Scientist: The target is a DNA-binding MarR family transcriptional regulator, possibly just one domain: MESEGDPVDRLIAAWERELPAVLYPTSELTKRIMLLSGELNEATRLVLRDLGLTTAEFDVIVTLRRSGAPYRQKPSDLSRSLLLSSGGTSNVTNQLVRRGLVVREPDPDDGRGTQIRLTDEGVALAEKAVAASAAAHDELWTDVPPETLKAAAEALRALSTPGRQATRPRHTQSRS

The starting design is a 72-residue minibinder: MTLRQMLRFLERLARMIAEAEDELKNNPKDPPAIRAQKRNELSFLIDVYKELLAMYREKKARVEATGGTPDQ

Folding the sequences together gives this model.
């Protein structure tokens, strides 16, 4: 008869019955962020499939486009930005070179190194893909009031900044 | 949620699960921390899917017992 909530509510209720000690006041927030993040990523992936791009290819060309003209980065900087291995970055870069979306150029500051740069075709595809992904993300929120979206963004911003000092022991009693 | 909305959500979750499985399979050399994060996300998605499937089956039985439709 009455609504039973959503599947995240049910999952939490199951843990409340079976092993409540694994639930914290933050557990619902964590699970909802994980689910929403997955839905956003899936929305992007569907768009990229229609454009003939893998997620890895998209991540590389968007990172290059975002860095500003001339849309060029060292392989090590791309690997760090994308959290990929050097081999993973090299493999994706090879795919992009074969497709004419990037080129490798000599690094003027490192005579033995190279840099990776978007071609004009790569810039065009990166811009198209970013716009399509942004539109798909926006569609996910179609039925959500703008004030709710703003409030959620403000709350998430606060979570990202003020309370994050877990690596320093501020709350020890040794300061008496 | 209606039965139709639940089915659409199940389909979406199934695609997300398949993609997460493919990512782990196709990127064996990703850093261990990244692989662990992806495995945790996969496990979570499967748990959500199981709960939604249970919700769907329960609602389907109620709707069929009352002669209802997938839009209820």
């Amino acid at each position: 008869m009455e609504s039973e909530g959503d599947p995240v509510d049910r999952l939490i209720a199951a843990w409340e019955r079976e092993l409540p000690a694994v639930l914290y006041p933050t557990s619902e927030l964590t699970k909802r962020i994980m689910l929403l993040s997955g839905e956003l990523n899936e929305a992007t992936r569907l768009v990229l499939r229609d454009l003939g791009l893998t997620t890895a290819e998209f991540d590389v060309i968007v990172t290059l486009r975002r860095s500003g003209a001339p849309y060029r980065q060292k392989p090590s900087d791309l690997s760090r930005s994308l959290l990929l291995s050097s081999g993973g970055t090299s493999n994706v870069t090879n795919q992009l070179v074969r497709r004419g979306l990037v080129v490798r150029e000599p690094d003027p500051d490192d005579g033995r190194g190279t840099q990776i740069r978007l071609t004009d075709e790569g810039v065009a595809l990166a811009e198209k893909a970013v716009a399509a992904s942004a539109a798909a993300h926006d569609e996910l929120w179609t039925d959500v009031p703008p004030e709710t979206l703003k409030a959620a963004a403000e709350a998430l911003r606060a979570l990202s900044t003020p309370g994050r000092q877990a690596t320093r022991p501020r709350h020890t009693q040794s300061r008496s | 949620m209606t039965l139709r909305q639940m089915l659409r959500f199940l389909e979406r979750l199934a695609r997300m699960i398949a993609e997460a499985e493919d990512e782990l399979k196709n990127n064996p050399k990703d850093p261990p921390a990244i692989r662990a994060q992806k495995r945790n996300e996969l496990s979570f998605l499967i748990d959500v899917y199981k709960e939604l499937l249970a919700m769907y089956r329960e609602k389907k039985a109620r709707v069929e017992a009352t002669g209802g439709t997938p839009d209820q």

Where do they meet?

Colleague: Every structure and binding effect here is computed, not measured. The binder's first helix lies along target Gly38, Glu39, Glu42 and Arg45. Its second covers a largely hydrophobic patch around target Pro7, Leu11, Met34 and Leu35, beside Arg10.

Scientist: In the first round, do the replacements F9V, M16K and E51D bring stronger predicted binding than the start?

Colleague: No, predicted binding weakens sharply. Binder Phe9 grazed the target, Met16 lay over target Gly38, and Glu51 formed a salt bridge with target Arg10. A shorter aspartate may not reach that arginine, but the variant cannot be placed reliably, and no single replacement can be blamed.

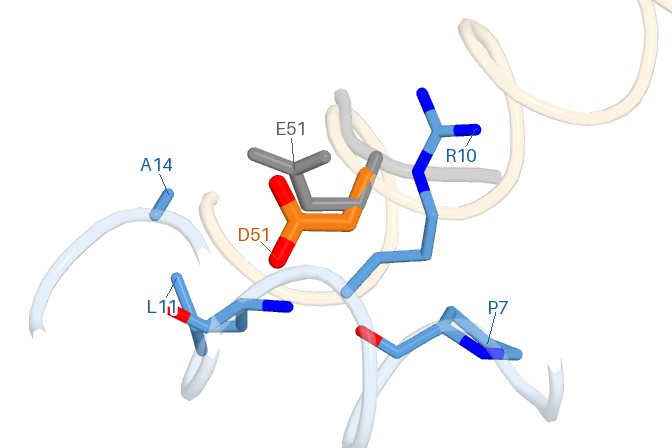
E51D laid onto the earlier design's pose near target Pro7, Arg10 and Leu11, with the old side chain gray, the new one orange and target residues blue. Here and below, any dashes link polar atoms that lie close in one sampled model; the discussion ignores those that don't recur across predictions.

Scientist: Frankly, is E19H bad news for predicted binding?

Colleague: No, good news: predicted binding rises, and this becomes the running best. On the binder's first helix, His19 trades glutamate's salt bridge with target Arg45 for a hydrogen bond, still resting against it. Binder Arg62 also gains a salt bridge to target Glu4, so the benefit may not be wholly local.

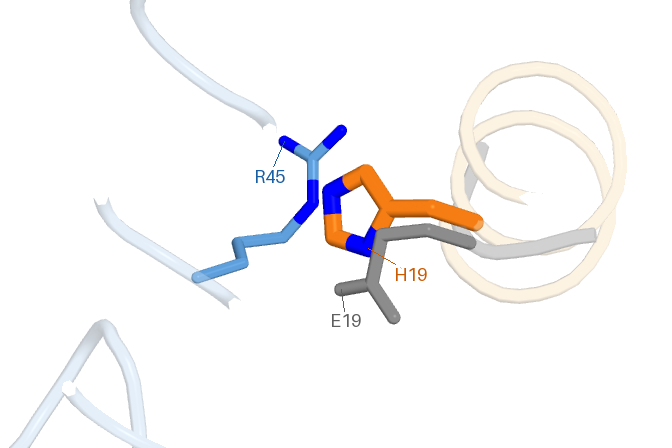
E19H beside target Arg45.

Scientist: Does M55H weaken modelled binding?

Colleague: Yes, in the model it does. Met55, on the binder's second helix, nestles against target Asp6, Pro7 and Arg10. Histidine keeps Arg10 and hydrogen-bonds to target Glu4, but leaves the others. Flexible, nonpolar methionine probably fits this surface better.

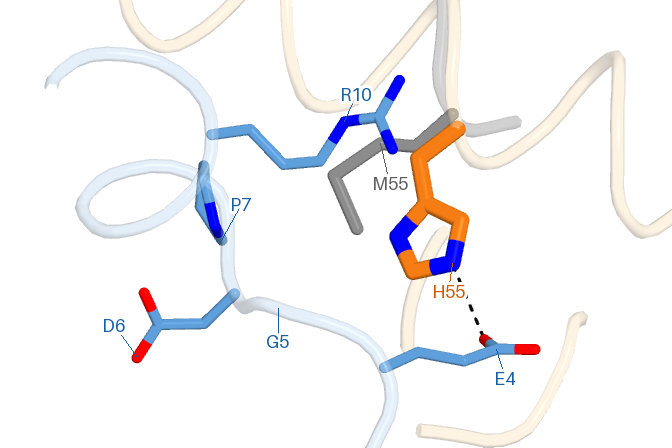
M55H near target Glu4, Asp6, Pro7 and Arg10.

Scientist: Is the variant with E41M, S43T and E51D predicted to be a stronger binder than the running best, or a weaker one?

Colleague: A much weaker one is predicted, with no trustworthy bound arrangement. Binder Glu41 and Ser43 had no lasting target contact, so suspicion falls on shortening Glu51 opposite target Arg10, though that change isn't isolated.

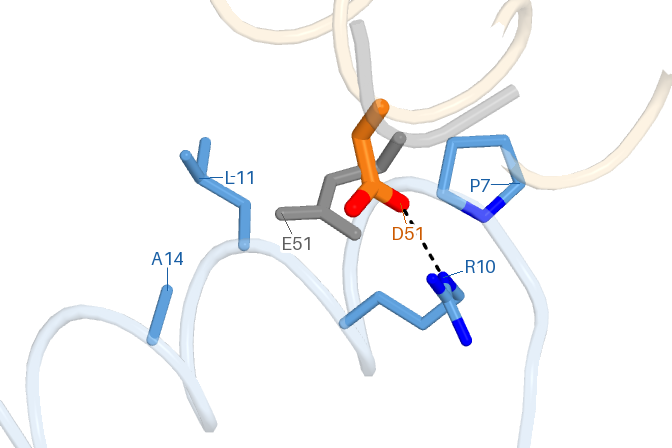
E51D near target Pro7, Arg10 and Leu11.

Scientist: What is the expected impact of M16L on binding strength?

Colleague: It is expected to decrease. Both side chains lie against target Gly38, Glu39 and Glu42, so the contacts don't explain it. Perhaps unbranched methionine settles better into the space that glycine leaves on the target helix.

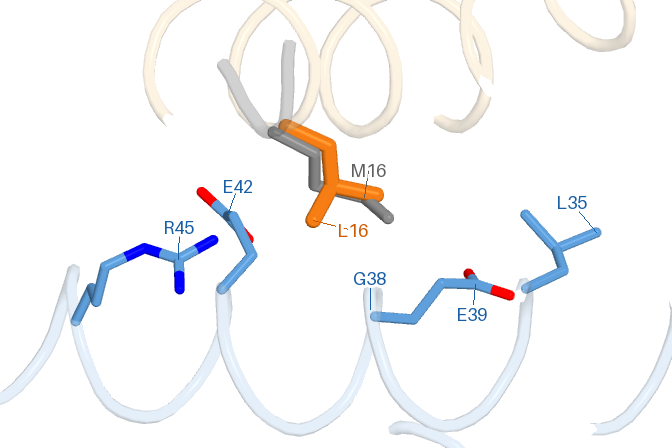
M16L facing target Gly38, Glu39 and Glu42.

Scientist: Do L45R, E51Q and L52F bring stronger predicted binding than the running best?

Colleague: No, predicted binding weakens greatly, and the binder's placement becomes uncertain. Glutamine lacks the charge that paired binder Glu51 with target Arg10. Phenylalanine adds bulk where binder Leu52 met target Pro7, and arginine puts charge at position 45, which had no regular target contact. Any could contribute.

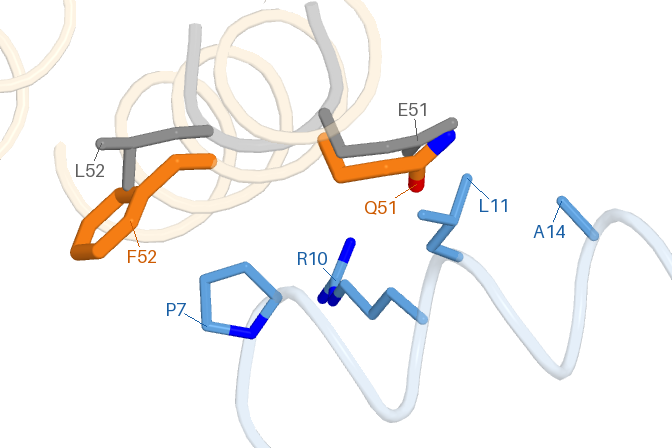
E51Q and L52F near target Pro7, Arg10 and Leu11.

Scientist: Are R12Q and E41F bad news?

Colleague: No, the predicted effect on binding is neutral, and neither is kept. Binder position 12 loses its salt bridge to target Glu39, while Phe41 gains contact with target Met34 and Gly38. Loss and gain may cancel.

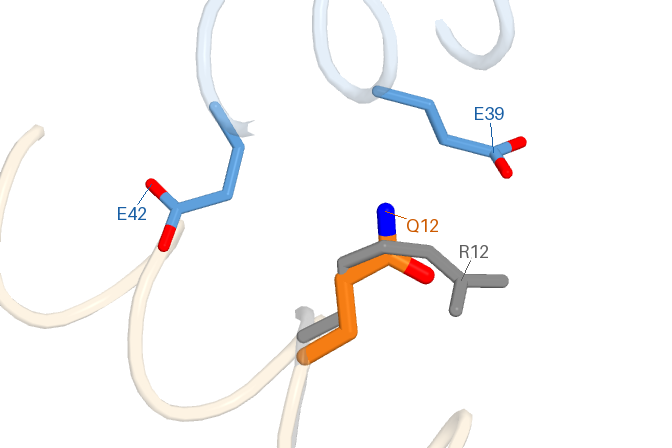
R12Q beside target Glu39 and Glu42.

Scientist: Does Q5K weaken computed binding?

Colleague: No, computed binding looks unaffected, so the running best stands. Binder Gln5 had no consistent partner, whereas lysine forms a salt bridge with target Asp143. Such a pair may only just repay the cost of shedding water.

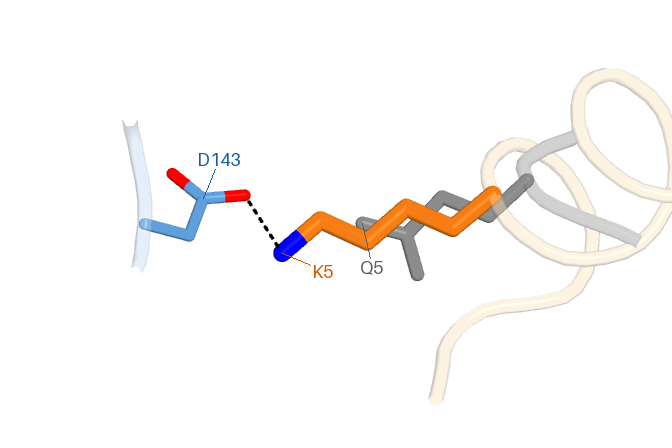
Q5K beside target Asp143.

Scientist: With R12Q, L45M and E58R, should we expect a stronger binder or a weaker one?

Colleague: We should expect a far weaker one, with no dependable model of the complex. Binder Arg12 paired with target Glu39, and binder Glu58 with target Arg10, while Leu45 had no stable partner. Removing one charge and reversing another plausibly costs attraction and adds repulsion.

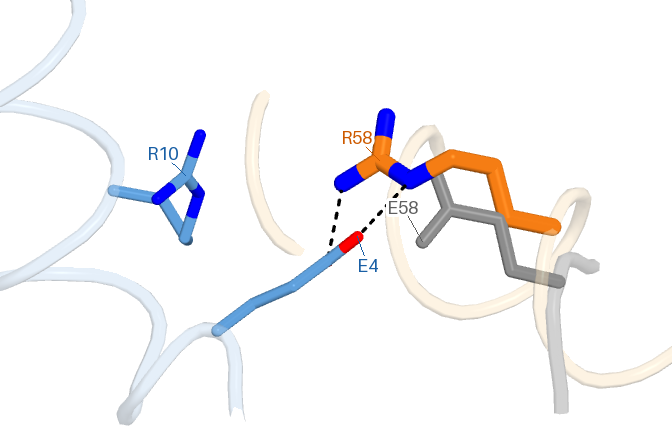
E58R near target Glu4 and Arg10.

Scientist: How do D47S, V48L and E51D affect predicted binding strength?

Colleague: Predicted strength decreases steeply, and no convincing placement emerges. All sit on the second helix's contact face: binder Asp47 met target Leu11, Val48 met target Pro7 and Leu35, and Glu51 held target Arg10. Resizing them together probably spoils a close fit.

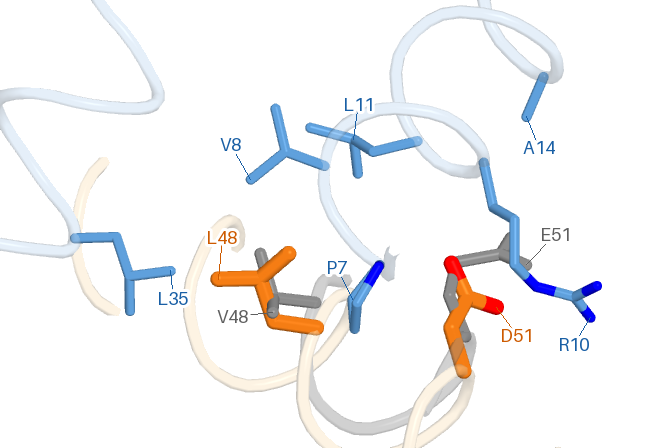
V48L and E51D near target Pro7, Arg10, Leu11 and Leu35.

Scientist: Do A36P and E58N bring about stronger modelled binding?

Colleague: No, modelled binding weakens. Neutral Asn58 loses the salt bridge to target Arg10, and binder Arg62 loses its own to target Glu4. Binder position 36 stays off the interface, though proline could disturb its helix.

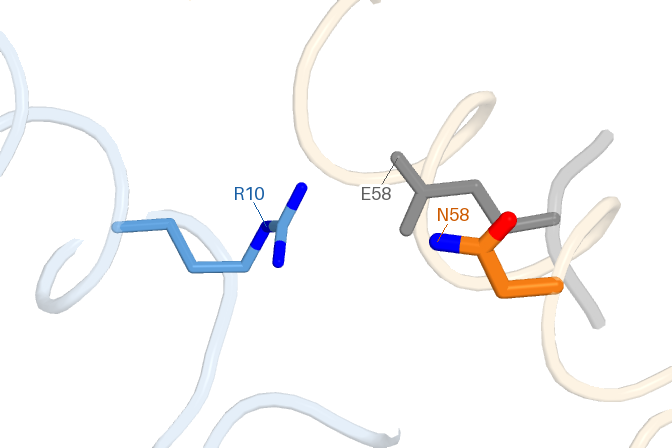
E58N beside target Arg10.

Scientist: Honestly, are F9R, E41Y and F44W bad news?

Colleague: No, predicted binding rises, and all three join His19 in the running best. Binder Phe9 merely leaned on target Glu39, while arginine complements its charge with a salt bridge. Tyr41 reaches target Met34, which glutamate did not. The larger Trp44 keeps target Leu11, Lys31 and Met34, exchanges Leu35 for Val8 and Trp15, and hydrogen-bonds to Lys31's backbone. The credit belongs to the set.

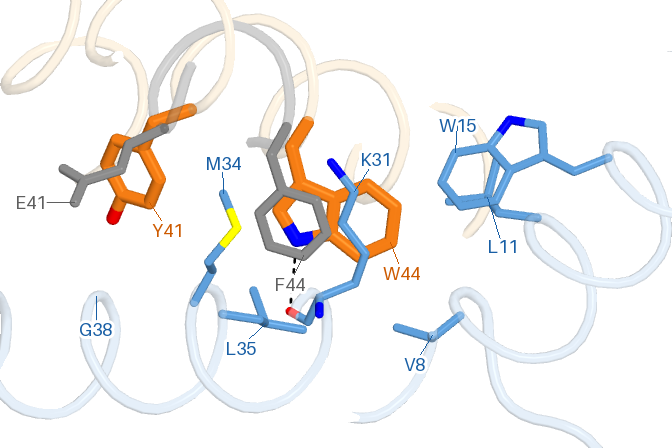
F44W and E41Y among target Val8, Leu11, Trp15, Lys31 and Met34.

Scientist: Do W44F and T66S weaken predicted binding?

Colleague: No, it looks unaffected in the prediction, and neither is adopted. Binder Phe44 gives up tryptophan's hydrogen bond and wider reach but regains target Leu35, while position 66 remains unengaged. This suggests tryptophan was not essential to the previous gain.

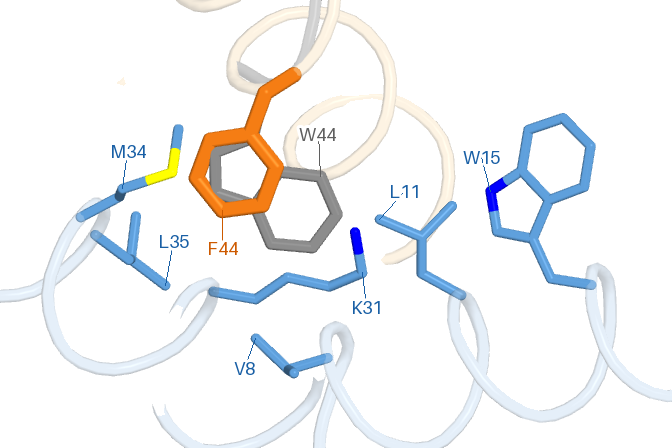
W44F among target Leu11, Trp15, Lys31, Met34 and Leu35.

Scientist: Which better describes the predicted binding with R12Q, M16I and M55V, stronger or weaker?

Colleague: Much weaker, by prediction. Binder Gln12 only brushes target Glu39, without arginine's salt bridge, while Ile16 keeps methionine's partners. The shorter Val55 leaves target Asp6 and Pro7 for Gly5, and binder Glu51 loses its snug packing against target Arg10. A new hydrogen bond from binder Tyr41 to target Gly38's backbone apparently cannot compensate.

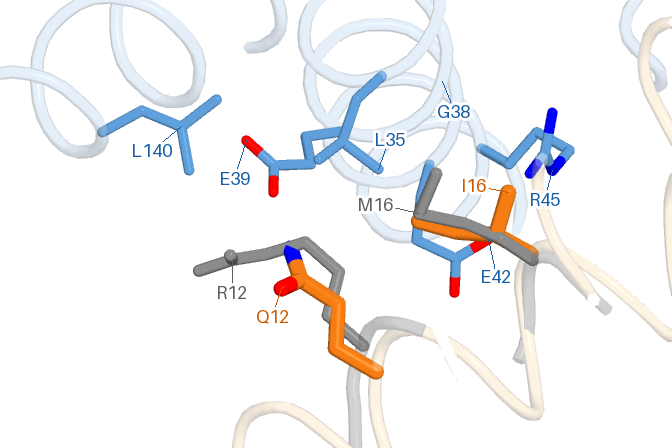
M16I and R12Q near target Gly38, Glu39, Glu42 and Leu140.

Scientist: What impact do Y41N, L52Y and K59G have?

Colleague: Computed binding strength decreases greatly. The small Asn41 scarcely reaches target Met34, while Tyr52, like leucine, touches target Pro7. Binder Trp44 loses target Met34 and its hydrogen bond, and binder Val48 loses target Pro7. Bulk at 52 might shift the helix, and glycine at 59, off the interface, might loosen it.

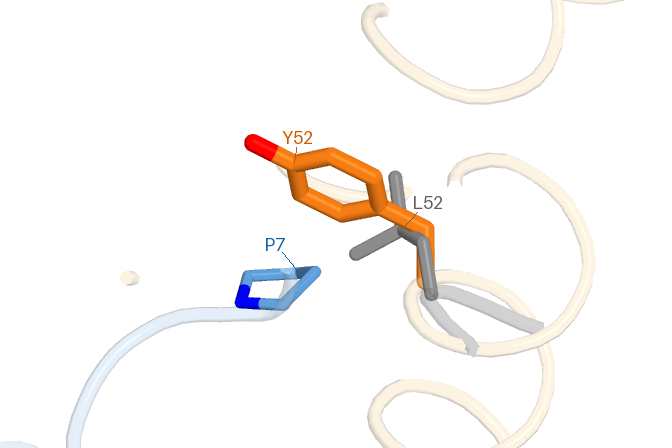
L52Y beside target Pro7.

Scientist: Do W44F and P70E give stronger predicted binding?

Colleague: No, predicted binding matches the running best, which stays. Binder Phe44 again covers target Leu11, Lys31, Met34 and Leu35, and loop position 70 has no persistent partner either way. Either aromatic ring seems adequate.

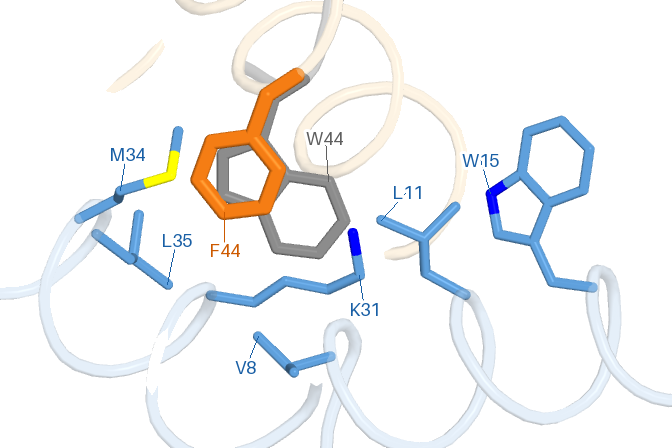
W44F near target Leu11, Lys31, Met34 and Leu35.

Scientist: Is W44E bad news for modelled binding?

Colleague: Yes, modelled binding suffers. Glutamate forms a salt bridge with target Lys31 and still touches Met34, but abandons Val8, Leu11 and Trp15. Binder Val48 also loses target Pro7. A charge pair seems a poor substitute for covering this hydrophobic patch.

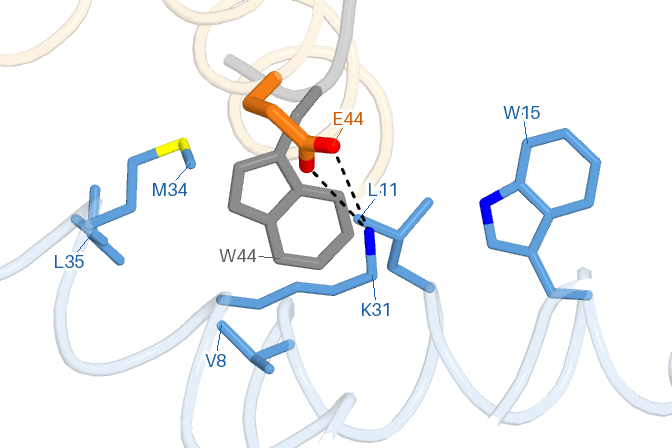
W44E among target Val8, Leu11, Trp15, Lys31 and Met34.

Scientist: Do Q5K and L45I weaken predicted binding?

Colleague: No, they are predicted to strengthen it, and both are kept. Binder Gln5 by now hydrogen-bonds to target Asp143, and lysine makes that a salt bridge. Leu45 skimmed target Leu35, while isoleucine has no lasting contact. Binder Arg12 also settles against target Glu42, and binder Tyr41 against target Gly38. Since Q5K alone was neutral earlier, the gain may depend on Ile45 or the intervening replacements.

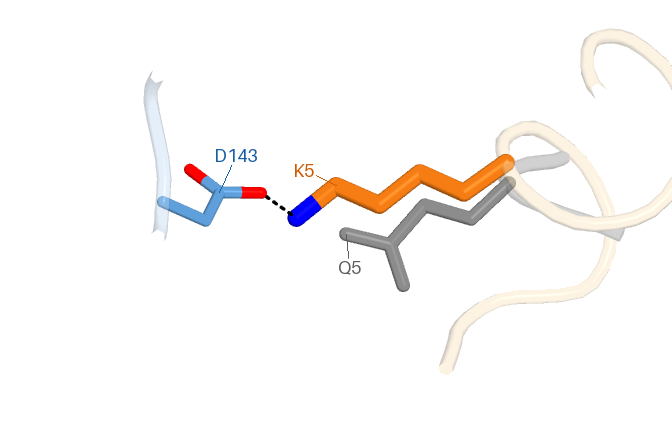
Q5K facing target Asp143.

Scientist: Which design is best overall?

Colleague: The one carrying Q5K, F9R, E19H, E41Y, F44W and L45I, predicted to bind far better than the start: MTLRKMLRRLERLARMIAHAEDELKNNPKDPPAIRAQKRNYLSWIIDVYKELLAMYREKKARVEATGGTPDQ

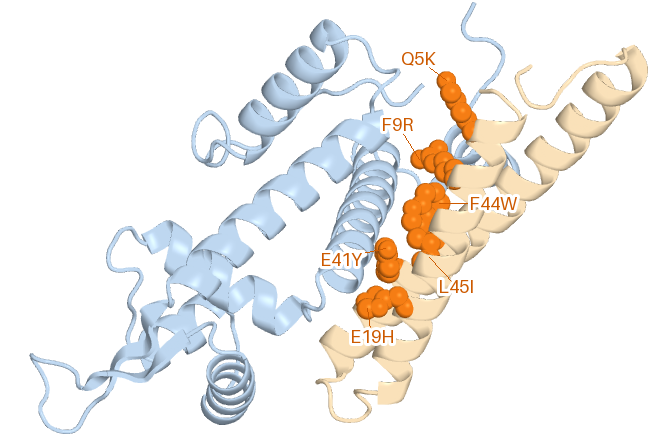
The whole final complex, with the target pale blue, the binder pale orange and side chains that differ from the start as orange spheres.

Scientist: So what does this target want from a binder?

Colleague: On the first helix, the predictions favor positive side chains at 5, 9, 12 and 15, facing target Asp143, Glu39 and Glu42, with methionine at 16 over target Gly38 and histidine at 19 against target Arg45. On the second, they favor an aromatic ring at 44 on the hydrophobic patch, with Tyr41 alongside. Binder Val48, Leu52 and Met55 surround target Pro7, and glutamates at 51 and 58 pair with target Arg10.

They argue against leucine at 16, glutamate at 44 and histidine at 55. Avoid disturbing binder Glu51 or Glu58 too: every variant that did so fared worse in prediction, although always alongside other replacements.